Side-chain replacements in a minibinder against a DUF2283 protein

The binder covered an exposed N-terminal strand of the target, a DUF2283 domain-containing protein from a Chloroflexota bacterium, along with the adjoining hydrophobic surface of sheet and helix. All structures and effects came from computation, and none was measured experimentally.

Target sequence: MKIQYDDEVDALYILLKDSQPVDARDIGEGVVADFDEQGDIVGLEVLYAAEKLGLESILTVTIDTMLVDQPS

Starting binder: SRERLLAARRRFAEVLGDPRQAEILARLFVRVLELFPDESENVQVVIPRRKSGTYIAFMFDGEGLRAAGEYASEEEADAAYEEFLRERQ

Initially, the binder's first strand paired with target Met1, Ile3 and Tyr5, while its second helix lay across the hydrophobic surface. Each variant was compared with the parent sequence, the best design up to that point. All replacements were in the binder.

1. The p.Tyr81Leu variant underperformed in silico and was dropped. Tyr81, in the third helix, had hydrogen-bonded to the backbone of target Met1 and rested against target Lys2. Leucine's side chain cannot form that bond, a possible cause, although the variant could not be placed reliably.

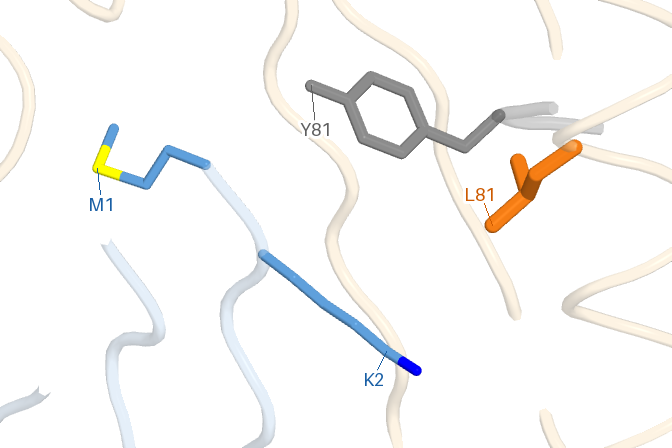
Binder p.Tyr81Leu near target Met1 and Lys2, with the old side chain gray, the new one orange and target residues blue. The close-ups each come from a single predicted structure, whose polar contacts are dashed; a bond that most other predictions lack is treated as absent in the text.

2. Together, p.Gln21Tyr, p.Arg27Ile and p.Arg50Ser were predicted to weaken binding greatly and were discarded. No dependable complex emerged. In the second helix, Gln21 had hydrogen-bonded to target Asp7 and Arg27 had touched target Ile58; loop residue Arg50 had formed salt bridges with target Asp6 and Glu8. Serine may have been too short for that acidic patch, but its effect was not isolated.

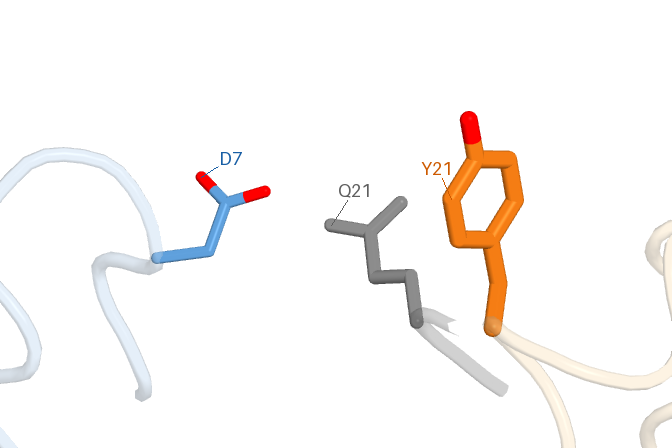
Binder p.Gln21Tyr beside target Asp7, with the variant overlaid on the earlier pose.

3. With p.Arg27Gln, p.Val32Ala, p.Gln44Glu and p.Arg50His, the modelled interface improved, and this variant became the parent sequence. Gln27 met target Leu53 instead of Ile58. In the same helix, Ala32 retained target Ile3 but relinquished Met1 and Ile14. Glu44 preserved the strand pairing and lay against target Lys2, a plausible charge match, while binder Glu74 gained a salt bridge to that lysine. His50 traded salt bridges for a hydrogen bond to target Asp6, remaining against Glu8. No single replacement could be credited.

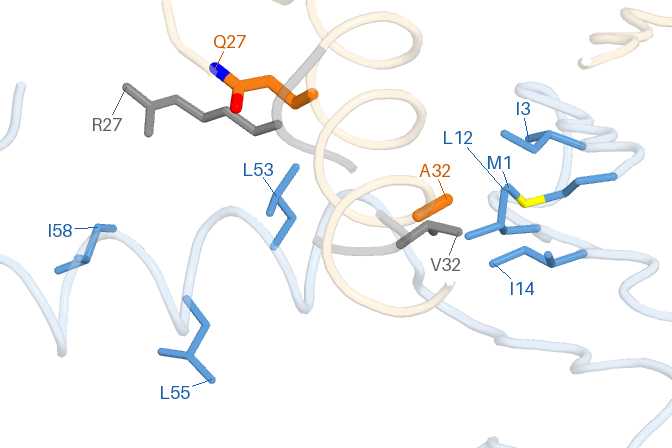
Binder p.Val32Ala and p.Arg27Gln with target Met1, Ile3, Leu12, Ile14, Leu53, Leu55 and Ile58.

4. The second-helix replacement p.Leu28Ile was predicted to boost binding and was carried forward. Isoleucine kept target Tyr5 and Leu12 but gave up Ala49 and Leu53, while binder Leu25 regained target Tyr5. Branching nearer the backbone may have seated the helix better, though the contacts alone did not explain the gain.

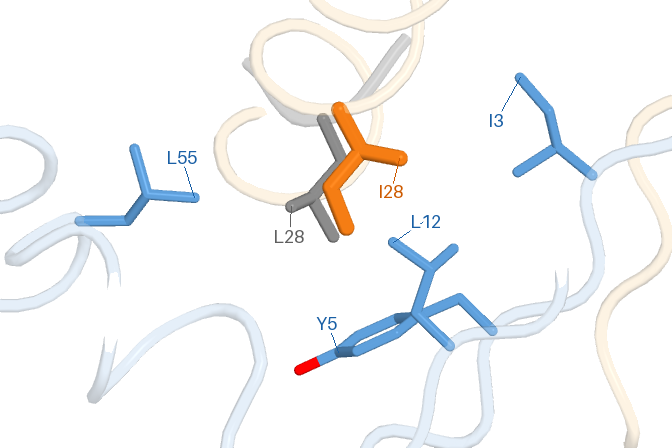
Binder p.Leu28Ile with target Ile3, Tyr5, Leu12 and Leu55, the old binder overlaid on the new pose.

5. A variant carrying p.Glu23Gln, p.Ile28Lys, p.Leu33Arg and p.Val46Ile was predicted to bind far worse and was set aside. Its position on the target was unresolved. Glu23 had lacked a stable contact, and Val46 had paired with the target strand. Ile28 had touched target Tyr5 and Leu12, and Leu33 target Met1, so introducing charges at these nonpolar contacts was a likely but unproven cause.

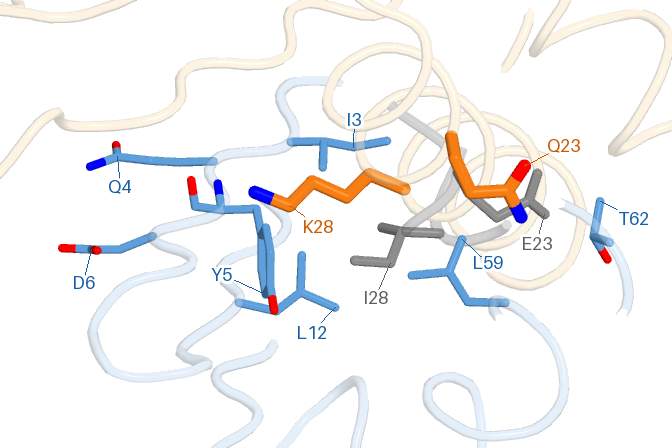
Binder p.Ile28Lys and p.Glu23Gln near target Ile3, Gln4, Tyr5, Asp6, Leu12, Leu59 and Thr62, overlaid on the earlier pose.

6. Predicted binding was essentially unchanged by p.Val46Leu, so valine stayed. Leucine kept the backbone hydrogen bonds to target Ile3 and Tyr5, while side-chain contact shifted from target Lys2 to Gln4. Either aliphatic residue apparently suited this strand position.

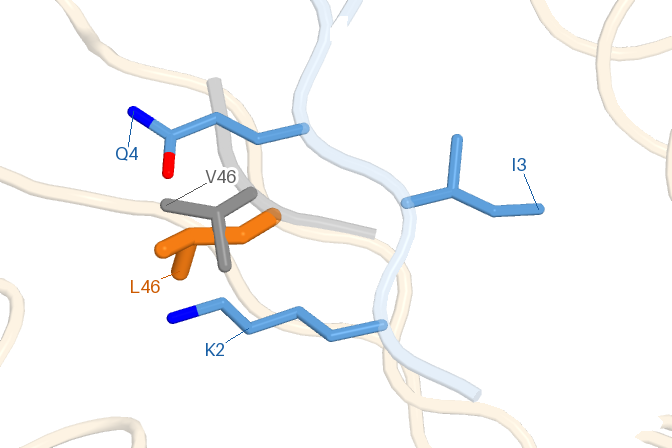
Binder p.Val46Leu with target Lys2, Ile3 and Gln4.

7. In the third helix, p.Asp78Gln performed like the parent sequence in silico and was not adopted. A hydrogen bond replaced the salt bridge to target Lys2. A neutral polar partner seemed sufficient, perhaps because binder Glu74 still supplied a negative charge.

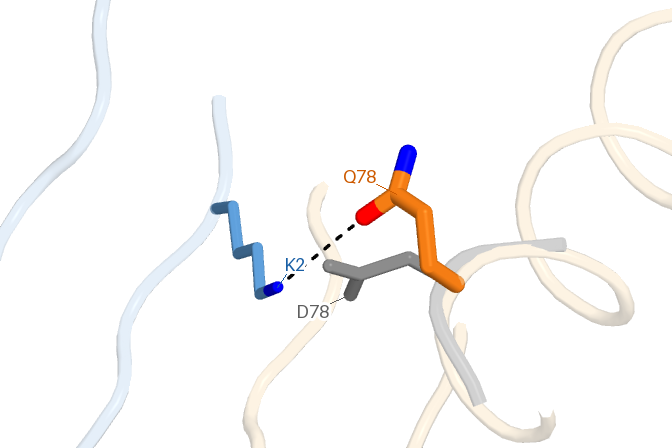
Binder p.Asp78Gln beside target Lys2.

8. The replacement p.Leu25Met left the modelled interface about as good as before, and leucine was retained. Both side chains reached from the second helix to target Tyr5, suggesting that the ring accepted either nonpolar shape.

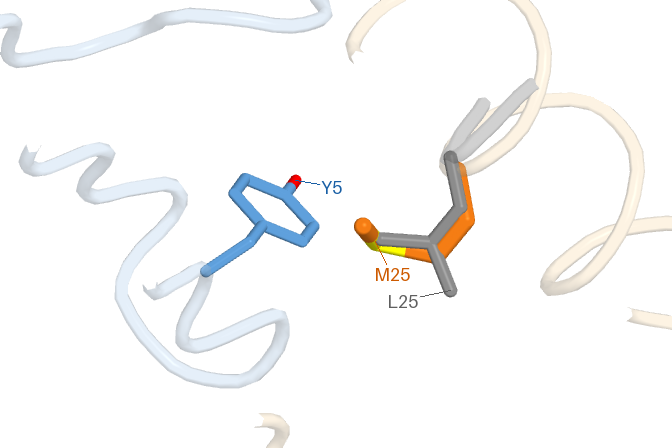
Binder p.Leu25Met beside target Tyr5, the old binder overlaid on the new pose.

9. After p.Leu25Phe, p.Phe36Leu, p.Val45Met and p.His50Lys, the modelled interface deteriorated sharply, and the parent sequence stood. No credible arrangement was found. Leu25 had touched target Tyr5; loop residue Phe36, target Met1, Leu16 and Leu44; strand residue Val45, target Ile3; and His50, target Asp6 and Glu8. Resizing several hydrophobic side chains may have spoiled the fit, but their effects were inseparable.

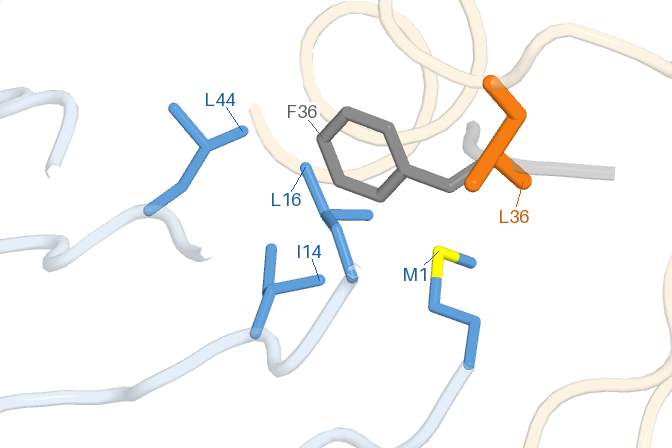
Binder p.Phe36Leu with target Met1, Ile14, Leu16 and Leu44.

10. Combining p.Arg20Leu, p.Gln27Glu, p.Leu33Glu and p.Glu44Arg was predicted to diminish binding, and none was kept. Position 20 lost a marginal contact with target Ile63, position 27 shifted from target Leu55 to Leu53, and Glu33 only grazed target Met1. Arg44 maintained the strand pairing but brought positive charge close to target Lys2. Both that repulsion and the reduced nonpolar contact at position 33 could have contributed.

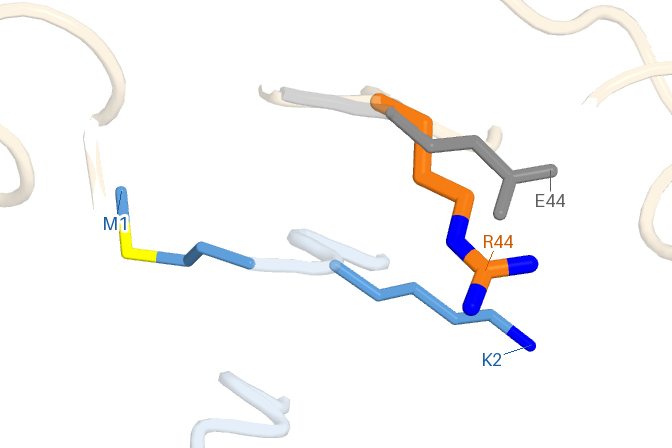
Binder p.Glu44Arg with target Met1 and Lys2, the old binder overlaid on the new pose.

11. The p.Val46His variant was predicted to bind worse and went no further. Like leucine earlier, histidine kept the backbone bonds and touched target Gln4 instead of Lys2. Contacts therefore did not explain the difference; the polar ring may have suited this position less than an aliphatic group.

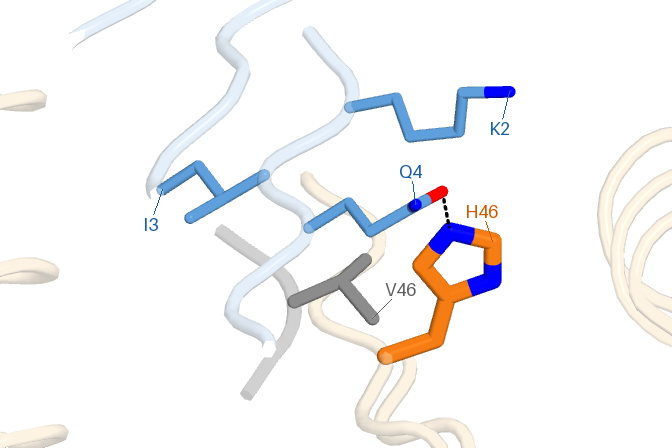
Binder p.Val46His with target Lys2, Ile3 and Gln4.

12. Introducing p.Arg20Glu, p.Ala32Phe and p.Val45Met gave a variant that underperformed severely in silico and was abandoned. Its placement was uncertain. Arg20 had merely brushed target Ile63, whereas Ala32 and Val45 had both met target Ile3. Enlarging both could have crowded that spot, though neither change was tested alone.

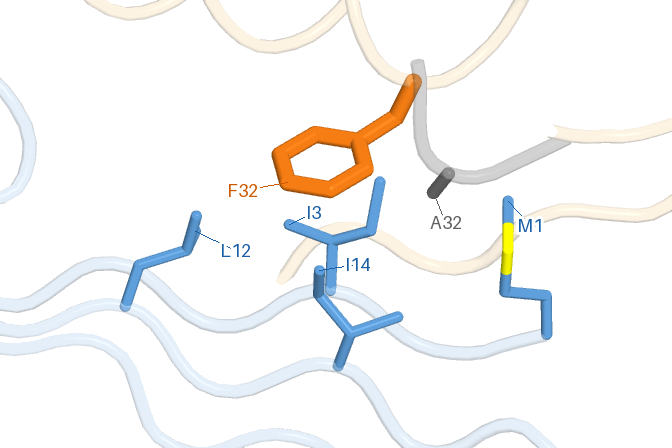
Binder p.Ala32Phe with target Met1, Ile3, Leu12 and Ile14.

13. On its own, p.Ala32Ile made little difference to predicted binding, so alanine remained. Isoleucine added target Leu12 and Ile14 to the existing Met1 and Ile3 contacts. There was evidently room for a medium aliphatic side chain, but filling it brought no clear advantage.

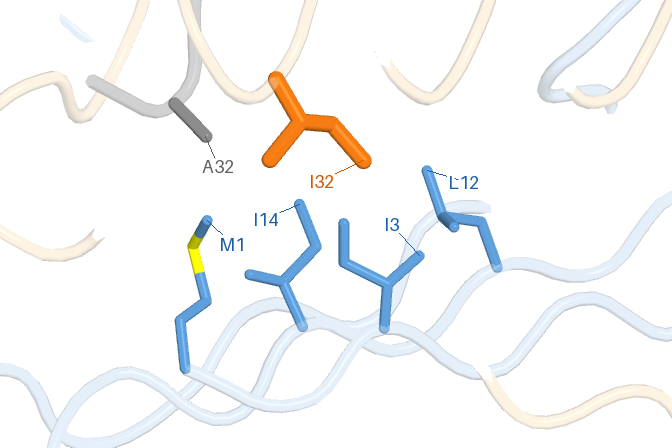
Binder p.Ala32Ile with target Met1, Ile3, Leu12 and Ile14.

14. With p.Glu44Leu, the variant matched the parent sequence in silico and was not retained. Leucine preserved the backbone bonds to target Met1 and Ile3 and still lay along Lys2. Negative charge thus appeared dispensable here, perhaps because lysine's hydrocarbon stem also accepts a nonpolar neighbour.

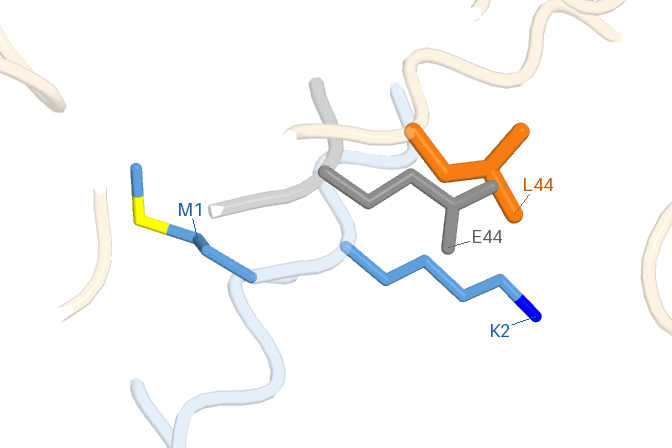
Binder p.Glu44Leu with target Met1 and Lys2.

15. The strand replacement p.Ile47Asp was predicted to weaken binding drastically and was rejected. Ile47 had only skimmed target Tyr5, yet the variant yielded no trustworthy complex. Aspartate favors strands poorly and is costly to bury, so it may have disturbed the binder's own structure.

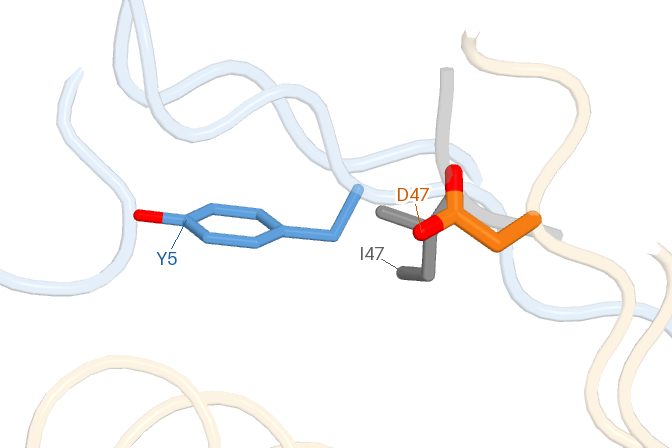
Binder p.Ile47Asp beside target Tyr5, overlaid on the earlier pose.

16. The loop replacement p.Glu39His was predicted to strengthen binding and entered the parent sequence. Glutamate had made no persistent contact in the preceding design, whereas histidine settled against target Met1 and Leu16. A largely uncharged ring probably suited this nonpolar edge better than a carboxylate. Binder Phe36 also regained target Ile14.

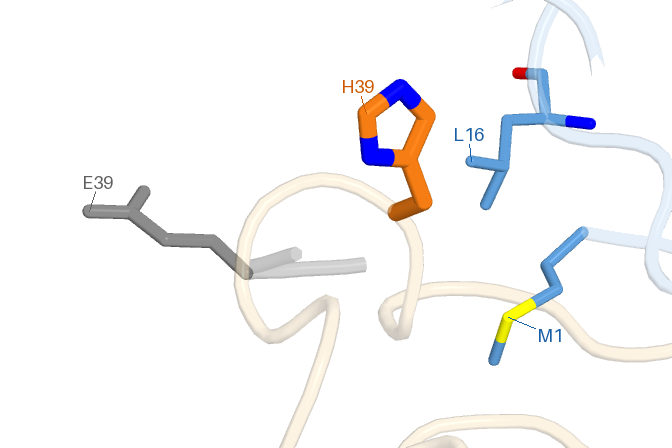
Binder p.Glu39His with target Met1 and Leu16, the old binder overlaid on the new pose.

17. The variant with p.Arg11Asp, p.Arg31Tyr and p.Leu33Val outperformed the parent sequence in silico and replaced it. Position 11, in the first helix, had no lasting target contact before or after. In the second helix, Tyr31 reached target Leu12 and Leu53, where arginine had lacked a consistent partner, and Val33 met target Met1 more fully than leucine had. Better hydrophobic coverage plausibly helped, but individual contributions were unknown.

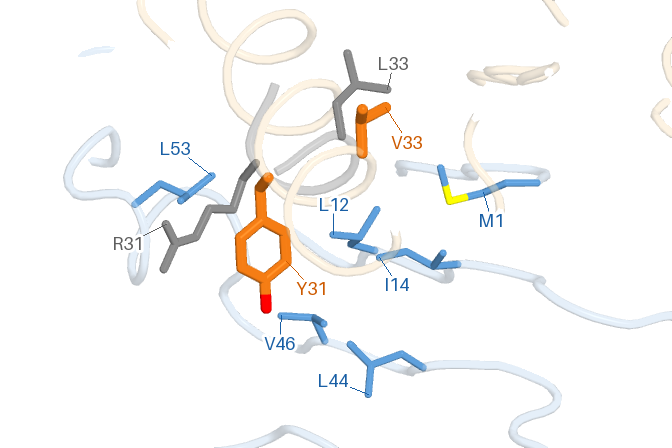
Binder p.Arg31Tyr and p.Leu33Val with target Met1, Leu12, Ile14, Leu44, Val46 and Leu53.

18. Under p.Val45Glu, the modelled interface deteriorated greatly, and valine was kept. Valine had rested against target Ile3 within the paired strands; the variant could not be positioned with confidence. Burying a charge there was the likely problem. Both variants containing Met45 had also fared badly, consistent with a need for a compact side chain.

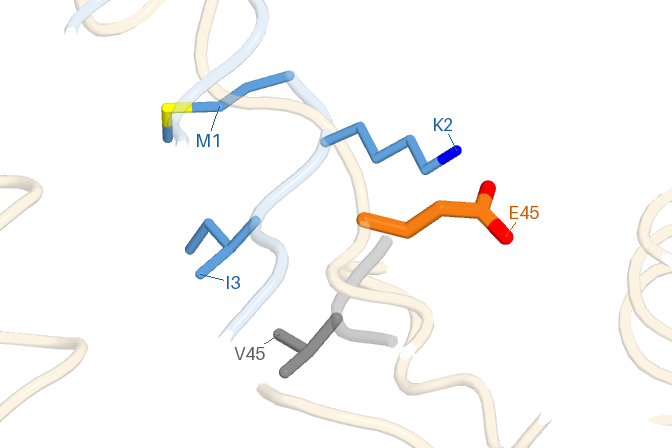
Binder p.Val45Glu near target Met1, Lys2 and Ile3, overlaid on the earlier pose.

The best design overall was variant 17, combining the replacements from variants 3, 4, 16 and 17. It had a confidently modelled interface and was predicted to bind far better than the starting binder.

Final binder: SRERLLAARRDFAEVLGDPRQAEILAQIFVYAVELFPDHSENVEVVIPRHKSGTYIAFMFDGEGLRAAGEYASEEEADAAYEEFLRERQ

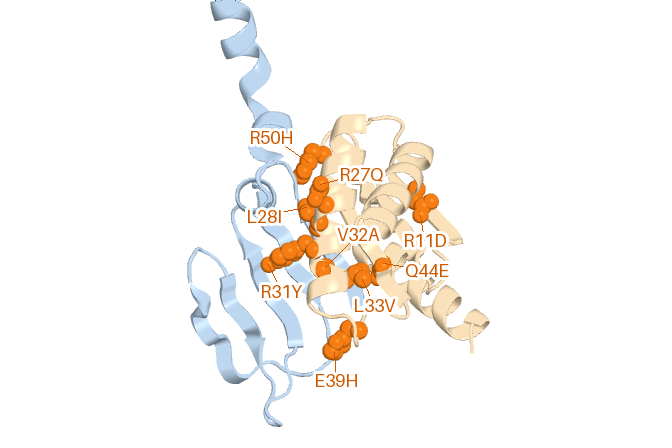
The final complex, with the target pale blue, the binder pale orange and side chains differing from the start as orange spheres.

The predictions favored a binder strand paired through Asn42, Glu44 and Val46 with target Met1, Ile3 and Tyr5. Along it, they favored compact hydrophobic Val43 and Val45 against target Ile3, nonpolar Ile47, and valine or leucine at position 46. Over the target's hydrophobic surface, they favored aliphatic side chains at binder positions 24, 25, 28, 32 and 33, with rings alongside: Tyr31 at target Leu12 and Leu53, Phe36 at target Ile14, Leu16, Ile41 and Leu44, and His39 at target Leu16. At the polar margins, binder Glu74 and an acidic or amide residue at position 78 suited target Lys2, while binder His50 hydrogen-bonded to target Asp6 and Glu8.

The predictions disfavored acidic residues at binder positions 45 and 47, histidine at 46 and leucine in place of Tyr81. Less certainly, because the evidence came from combined replacements, they also argued against charges at 28 and 33, arginine at 44, phenylalanine at 32, methionine at 45 and shrinking Phe36.